# Changing a minibinder against a YdhG-like protein

The target is a YdhG-like domain-containing protein from Tissierella, possibly a single domain of it: MQESVKLKTIDEYIGTCSEEIQPKLRKLRQIILDASPELTEKISWNMPTFYFKGNVIHFAAHKRHIGLYCGAETVKVFSNILHSYKTSNGTIQISNDRELDIDLIQNIVRFNIEGNRNK

The starting binder has 69 residues: SRELRRRLRRLRRELRRLFRRFIRGEIDAEEFLDAVYERGYEAGENEEVNSIVQEYLDALVEYIRRRAR

Co-folded model of the target and the binder:
């Protein structure tokens, strides 16, 4: 667990993670940003956060997986294609060994963007 | 607002319960973190929500540091 240091950017966050996972985290960041030009990125709760009229998605690196925090409604809506992932009520766990599924991630992001737009 | 105060009280109650479970060894640190982030997401973006979430993230770090000594 890293010391609580005031991180300002997602690049700074990624730099504190193990060197082994850093390329995957940079790829994940770009996959999320590529889902929509409307997104902005920031650090909230000491982790990468993507924002459009509210939080859209966060991610964090854990010892053996990346946690995607996208909300319980979204996990439920996508549940039929998440059966091979470990999930909780609002979290999807992506094993460090698993390749990032670009289409899945971008569909989740776009779903949450539209949810925030319709608020 | 009344709805916001209800969400904040529920968030505090849920996070306190989760932290107690973590201390008792019923869940590990990663499970606790995931649950905290999940509850914060569901409570919505708001400065008070962020403050409550940060309080428990700090509590986790302090607890681990004390036990690592």
């Amino acid at each position: 667990m890293q010391e609580s240091v005031k991180l300002k950017t997602i690049d700074e966050y990624i730099g504190t993670c193990s060197e082994e996972i850093q390329p995957k985290l940079r790829k994940l960041r770009q996959i999320i940003l590529d889902a929509s030009p409307e997104l902005t990125e920031k650090i909230s709760w000491n982790m990468p956060t993507f924002y459009f009229k509210g939080n859209v998605i966060h991610f964090a690196a854990h010892k053996r997986h990346i946690g995607l925090y996208c909300g319980a409604e979204t996990v439920k809506v996508f549940s039929n294609i998440l059966h091979s992932y470990k999930t909780s009520n609002g979290t999807i766990q992506i094993s460090n060994d698993r390749e990032l599924d670009i289409d899945l991630i971008q569909n989740i992001v776009r779903f949450n963007i539209e949810g925030n737009r319709n608020k | 607002s009344r709805e916001l105060r209800r969400r904040l009280r529920r968030l505090r109650r849920e996070l306190r319960r989760l932290f107690r479970r973590f201390i008792r060894g019923e869940i590990d640190a990663e499970e606790f973190l995931d649950a905290v982030y999940e509850r914060g997401y569901e409570a919505g973006e708001n400065e008070e929500v962020n403050s409550i979430v940060q309080e428990y993230l700090d509590a986790l770090v302090e607890y681990i540091r004390r036990r690592a000594r």

The binder's second helix lies across target strands bearing Met47, His58 and Tyr69, and reaches the loops around His62, Gly71 and Asn89. A binder loop then passes the target's Tyr51, and the third helix covers its Trp45.

All structures and outcomes here are model predictions, and experiments might show something different. Each mutant is compared with the parent, the best design up to that point.

## Aspartate 34 to valine and valine 53 to arginine

Asp34, in the binder's second helix, hydrogen-bonds to the target's His62, Tyr69 and Gln93. Val53, in the third, rests against the target's Trp45. If both changes are introduced, the predicted verdict is impaired binding.

The mutant has no reliable pose. Valine cannot make aspartate's hydrogen bonds, and arginine puts a long, charged chain in a small nonpolar spot, so either could be responsible.

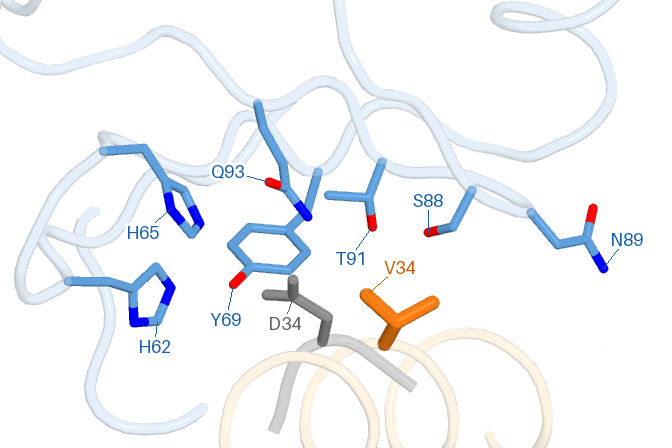
Aspartate 34 to valine near target His62, Tyr69 and Gln93, with the old side chain gray, the new one orange and target residues blue. Only one of the repeated predictions is pictured each time, with dashes for its possible hydrogen bonds; the text goes by what most predictions agree on, which may be fewer bonds.

## Valine 61 to phenylalanine

The binder's Val61, further along the third helix, touches Met1 at the start of the target chain. The phenylalanine mutant is predicted to bind much like the parent, which is retained.

Phe61 finds no lasting contact. Chain ends are often mobile, so Met1 may offer a ring little to settle against.

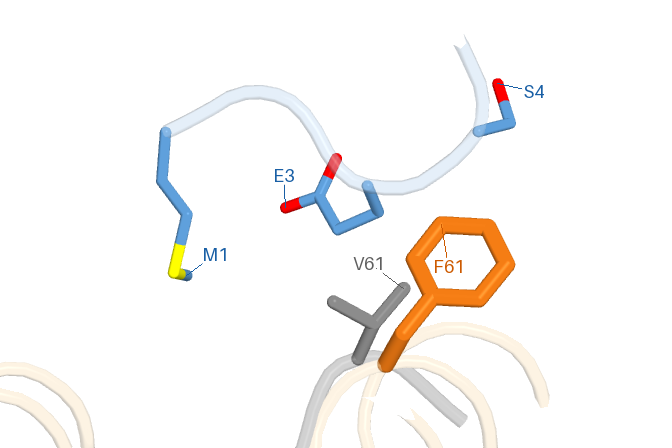
Valine 61 to phenylalanine, with target Met1, Glu3 and Ser4.

## Glycine 40 to aspartate

Gly40, in the binder's second helix, only grazes the target's Trp45. Incorporating aspartate is expected to reduce affinity.

The model cannot place this mutant with confidence. Glycine has no side chain, and its sparse contact may reflect a tight space with no room for one.

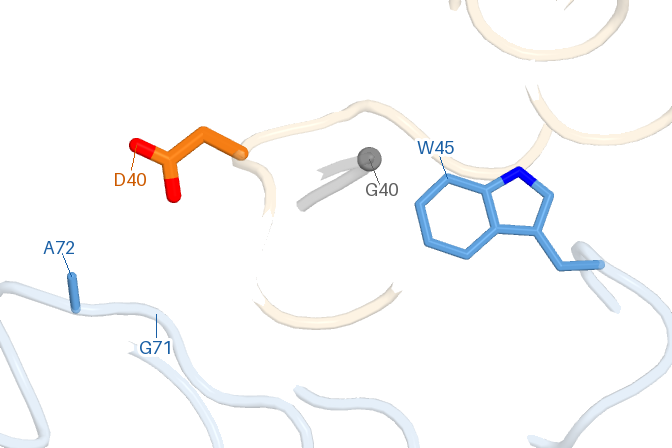
Glycine 40 to aspartate, laid onto the parent's pose, with target Trp45, Gly71 and Ala72.

## Tyrosine 41 to tryptophan and isoleucine 64 to leucine

Tyr41, in the binder's second helix, lies against the target's His58, Tyr69, Cys70 and Gly71, and hydrogen-bonds to Asn112 and the backbone of Val56 and Cys70. The binder's Ile64, in the third helix, touches target Met1. According to the prediction, this mutant binds far better, and it becomes the parent.

Trp41 gives up the hydrogen bonds and spreads over the target's Asn55, Val56, His58, Cys70 and Gly71, while Leu64 has no persistent contact. Elsewhere, the binder's Gln54 gains a hydrogen bond to target Asn46, Asp34 loses its bond to target Gln93, and Leu33 and Asn50 lose some packing. The broader ring is a plausible source of the gain, though neither change is tested alone.

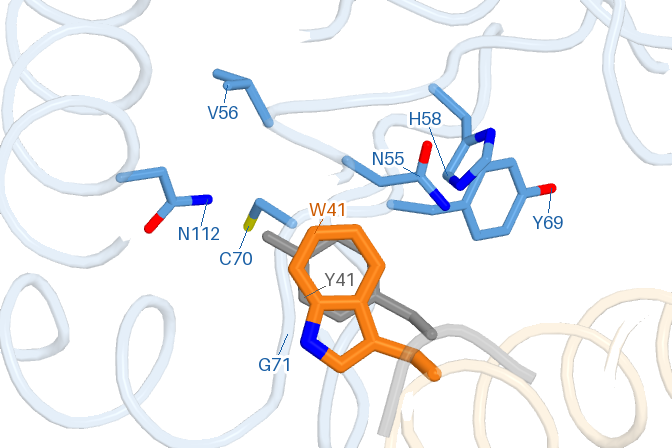
Tyrosine 41 to tryptophan, with target Asn55, Val56, His58, Cys70 and Gly71.

## Tyrosine 37 to phenylalanine and glutamate 42 to tyrosine

Both positions lie in the binder's second helix. Tyr37 nestles against the target's Trp45, Met47 and Tyr69, while Glu42 brushes its Ala72. For this pair, the model expects binding to fall sharply.

No dependable pose emerges. Position 37 loses a hydroxyl and position 42 trades its charge for a bulky ring, but their effects cannot be separated.

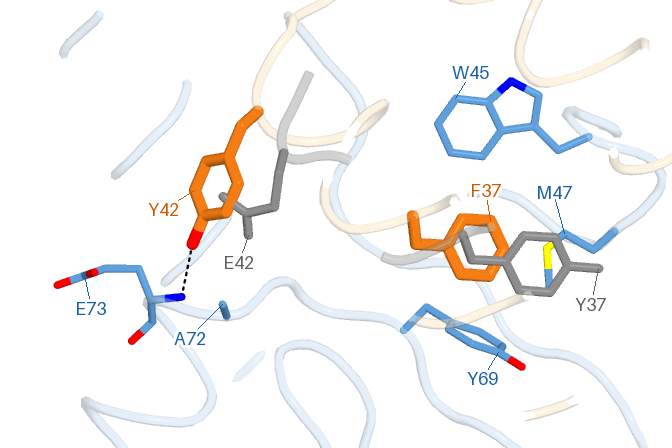
Tyrosine 37 to phenylalanine and glutamate 42 to tyrosine, with target Trp45, Met47, Tyr69 and Ala72.

## Glutamate 45 to tryptophan

Glu45, in the binder's loop, touches the target's Gly54 and hydrogen-bonds to the backbone of its Asn55. With tryptophan here, the binder is predicted to hold the target much less strongly.

The placement becomes uncertain. A large indole ring probably fits poorly beside this target loop, and it cannot accept hydrogen bonds as a carboxylate does.

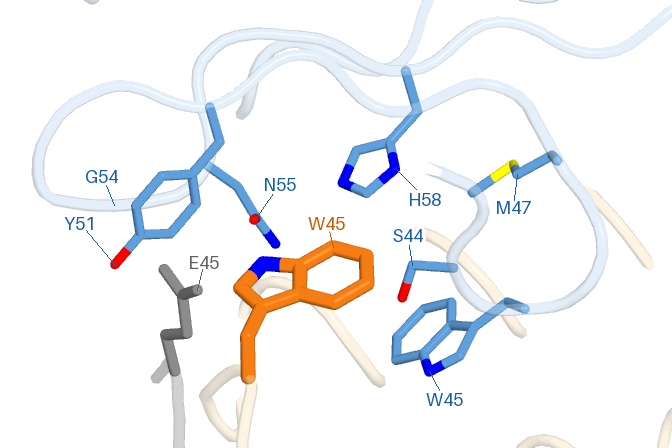
Glutamate 45 to tryptophan, with target Tyr51, Gly54 and Asn55.

## Tyrosine 37 to arginine

The binder's Tyr37 sits against the aromatic and sulfur-containing side chains of target Trp45, Tyr69 and Met47. If arginine is introduced, the computed verdict is weaker binding.

Arg37 reaches the same residues and adds a hydrogen bond to the backbone of Trp45. That bond apparently does not repay the cost of putting a flexible, charged chain in a largely nonpolar patch.

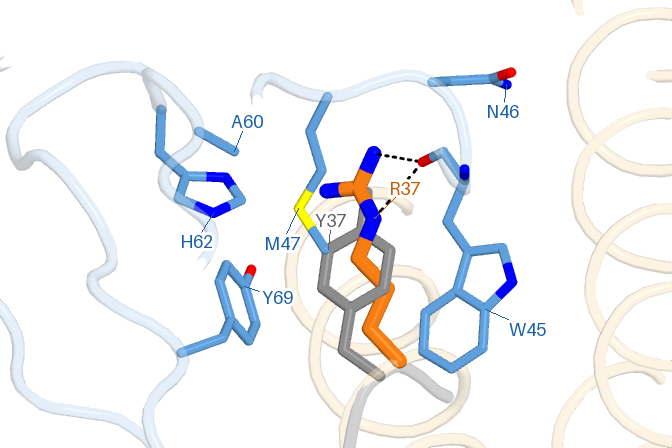
Tyrosine 37 to arginine, with target Trp45, Met47 and Tyr69.

## Tyrosine 37 to histidine and glutamate 38 to arginine

Next to Tyr37 and its patch, the binder's Glu38 leans on the target's Asn89. This mutant is predicted to be a far weaker binder than the parent.

His37 and Arg38 keep the same partners, so the contacts alone do not explain the drop. The smaller, more polar ring could contribute, as could the reversed charge.

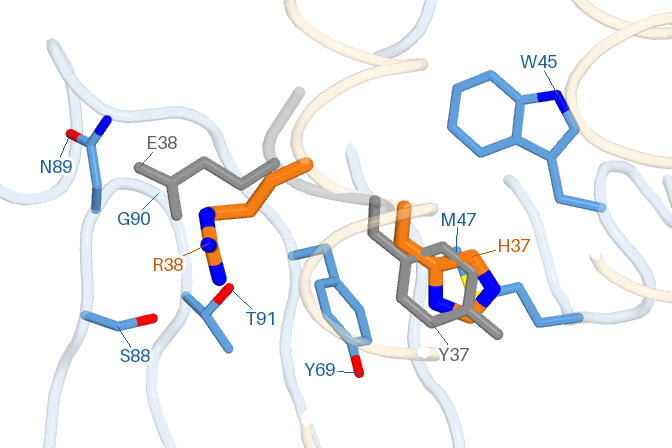
Tyrosine 37 to histidine and glutamate 38 to arginine, with target Trp45, Met47, Tyr69 and Asn89.

## Valine 53 to leucine and arginine 65 to glycine

In the binder's third helix, Val53 meets the target's Trp45 and Arg65 just reaches its Ser4. Incorporating both changes is expected to reduce affinity greatly.

The model settles on no trustworthy pose. Leucine may crowd Trp45, or glycine may loosen the helix by making its backbone more flexible.

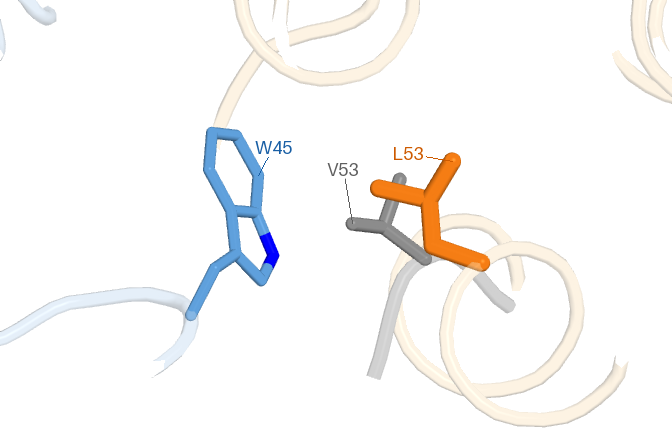
Valine 53 to leucine, with target Trp45.

## Tryptophan 41 to phenylalanine and glutamate 45 to aspartate

The binder's Trp41 covers the surface around target His58, and its Glu45 contacts target Gly54 and Asn55. According to the prediction, this mutant binds about as well as the parent, and neither change is carried forward.

Phe41 keeps tryptophan's partners and adds the target's Tyr69. Asp45 stays by Gly54 but now hydrogen-bonds to target Tyr51, while the binder's Gln54 loses its bond to target Asn46. Both changes may be neutral, or their effects may cancel.

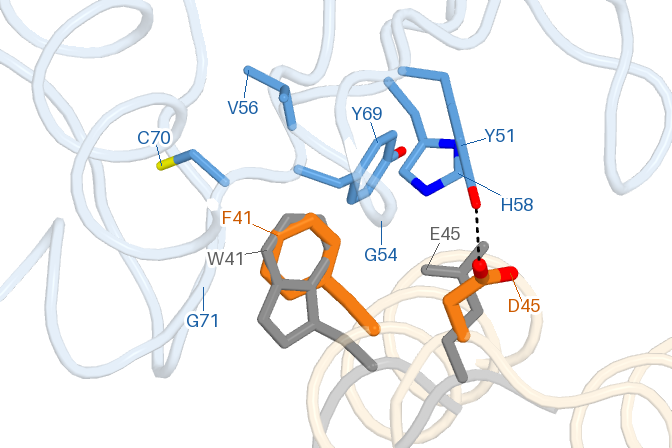
Tryptophan 41 to phenylalanine and glutamate 45 to aspartate, with target Tyr51, Gly54, Val56, His58 and Tyr69.

## Glycine 40 to isoleucine

The binder's Gly40 makes only glancing contact with the target's Trp45. For isoleucine, the model expects binding to fall steeply.

There is no credible pose. Since both a charged and a nonpolar replacement fare poorly, lack of space is the likeliest explanation.

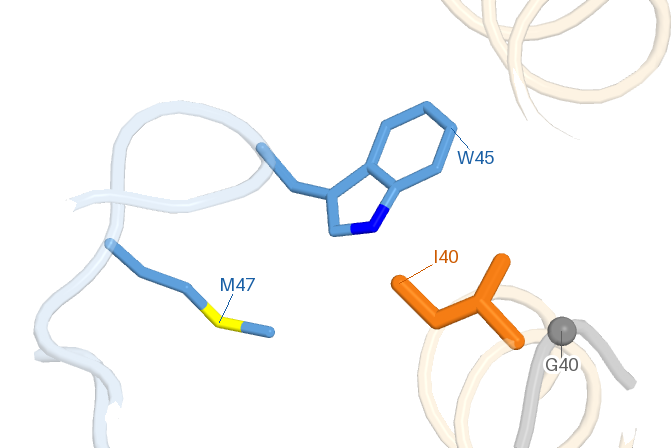
Glycine 40 to isoleucine, with target Trp45 and Met47.

## Tyrosine 37 to tryptophan

The parent still has Tyr37 against the target's Trp45, Met47 and Tyr69. With tryptophan here, it is predicted to bind much more strongly, and this mutant becomes the parent.

Trp37 keeps those contacts, extends to target Ala60 and hydrogen-bonds to the backbone of Trp45. The binder's Asp34 also regains a bond to target His62. Arginine makes a backbone bond to Trp45 too, so the advantage probably comes from pairing that bond with a broad, rigid, uncharged ring.

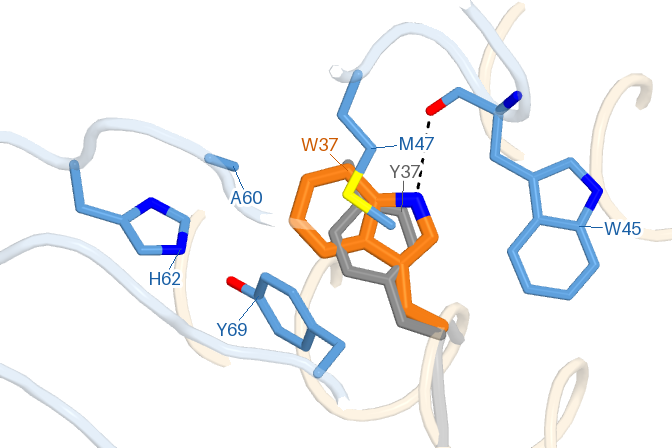
Tyrosine 37 to tryptophan, with target Trp45, Met47, Ala60 and Tyr69.

## Glutamate 30 to arginine and leucine 57 to alanine

Glu30, early in the binder's second helix, touches the target's His62 and hydrogen-bonds to the backbone of its Lys63. Leu57, in the third helix, covers target Trp45 and Asn46. If both changes are introduced, the predicted verdict is severely impaired binding.

The mutant cannot be positioned reliably. Arginine brings positive charge toward Lys63 and alanine removes nonpolar cover from Trp45, and either might be costly.

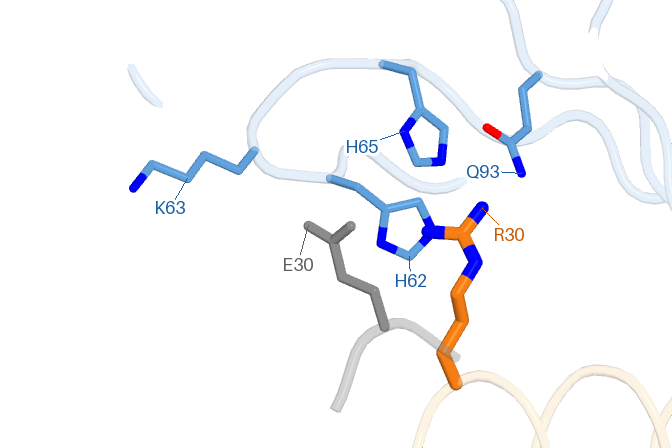
Glutamate 30 to arginine, with target His62, Lys63 and His65.

## Valine 61 to phenylalanine with Trp37 and Trp41

In the current parent, Val61 has no regular partner on the target. The phenylalanine mutant is predicted to be about equal in binding, so valine stays.

Phe61 only skims the target's Asn46. This position seems too peripheral for extra bulk to matter.

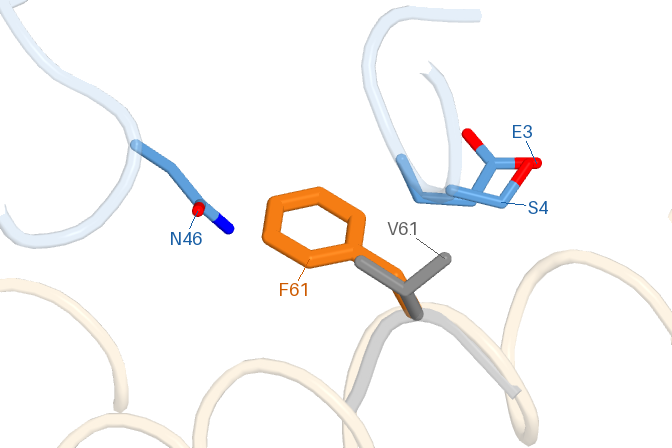
Valine 61 to phenylalanine, with target Glu3, Ser4 and Asn46.

## Aspartate 34 to leucine

The binder's Asp34 hydrogen-bonds to the target's His62 and Tyr69. Incorporating leucine is expected to cut affinity sharply.

Leu34 lies against target Tyr69 and Thr91 but cannot make those bonds. Nearby contacts shift, with the binder's Trp41 leaving target Val56 and its Glu42 switching from target Ala72 to Asn89. Together with the earlier valine mutant, this suggests that nonpolar packing cannot replace the carboxylate.

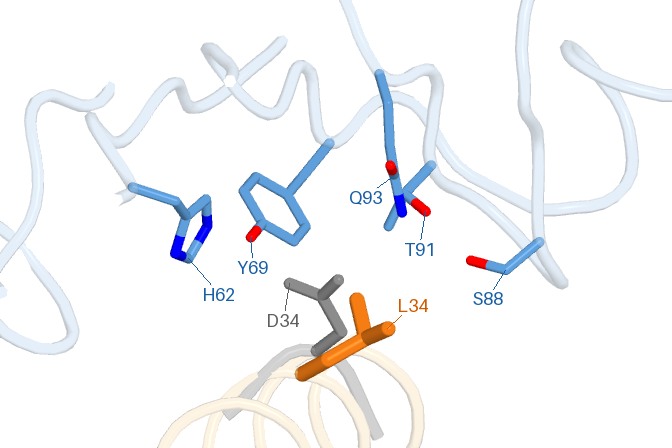
Aspartate 34 to leucine, with target His62, Tyr69 and Thr91.

## Glutamate 45 to aspartate

The binder's Glu45 rests on the target's Gly54 and Asn55, hydrogen-bonding to the latter's backbone. According to the prediction, the aspartate mutant binds better, and the change is kept.

Asp45 leaves those residues to pack against and hydrogen-bond with target Tyr51. The shorter chain may hold its carboxylate in place with less loss of flexibility. Its earlier pairing with Phe41 could have masked this benefit, although that parent also differs at position 37.

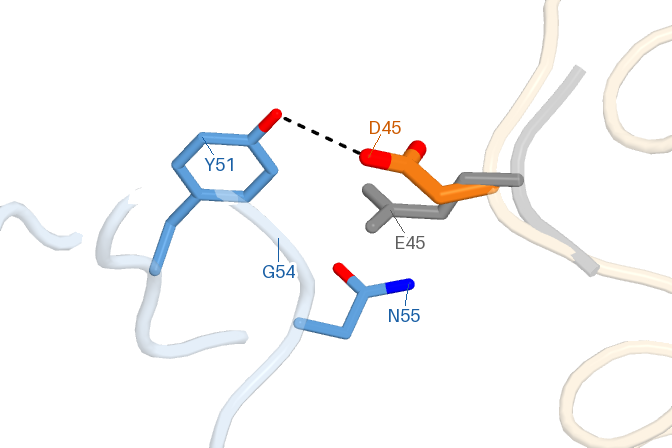
Glutamate 45 to aspartate, with target Tyr51, Gly54 and Asn55.

## The final design and what the target wants

The best design carries Trp37, Trp41, Asp45 and Leu64. It has a confidently modelled interface and is predicted to bind far better than the starting binder.

Its sequence is: SRELRRRLRRLRRELRRLFRRFIRGEIDAEEFLDAVWERGWEAGDNEEVNSIVQEYLDALVEYLRRRAR

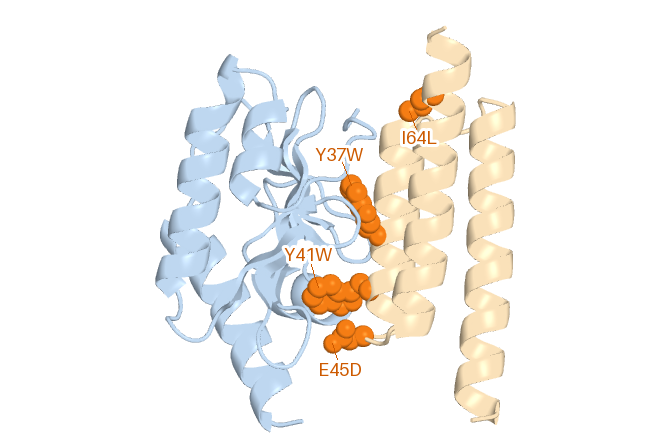
The final complex, with the target pale blue, the binder pale orange and side chains that differ from the start as orange spheres.

The predictions favor large aromatic side chains at the center of the binder's second helix. Tryptophan suits position 37, against the target's Trp45, Met47, Ala60 and Tyr69. Position 41 takes a broad ring over target Val56, His58 and Gly71, with tryptophan the best supported and phenylalanine possibly adequate. Short acidic side chains flank this core, with Asp34 bonding to target His62 and Tyr69, and Asp45 to target Tyr51.

The predictions also favor keeping the binder's Val53 and Leu57 against target Trp45, and Glu30 and Glu38 beside the target's loops, though these are only tested in paired changes. Extra bulk at binder position 61 brings no expected gain. They argue against adding a side chain at position 40, a nonpolar residue at 34, arginine at 37 or a bulky ring at 45.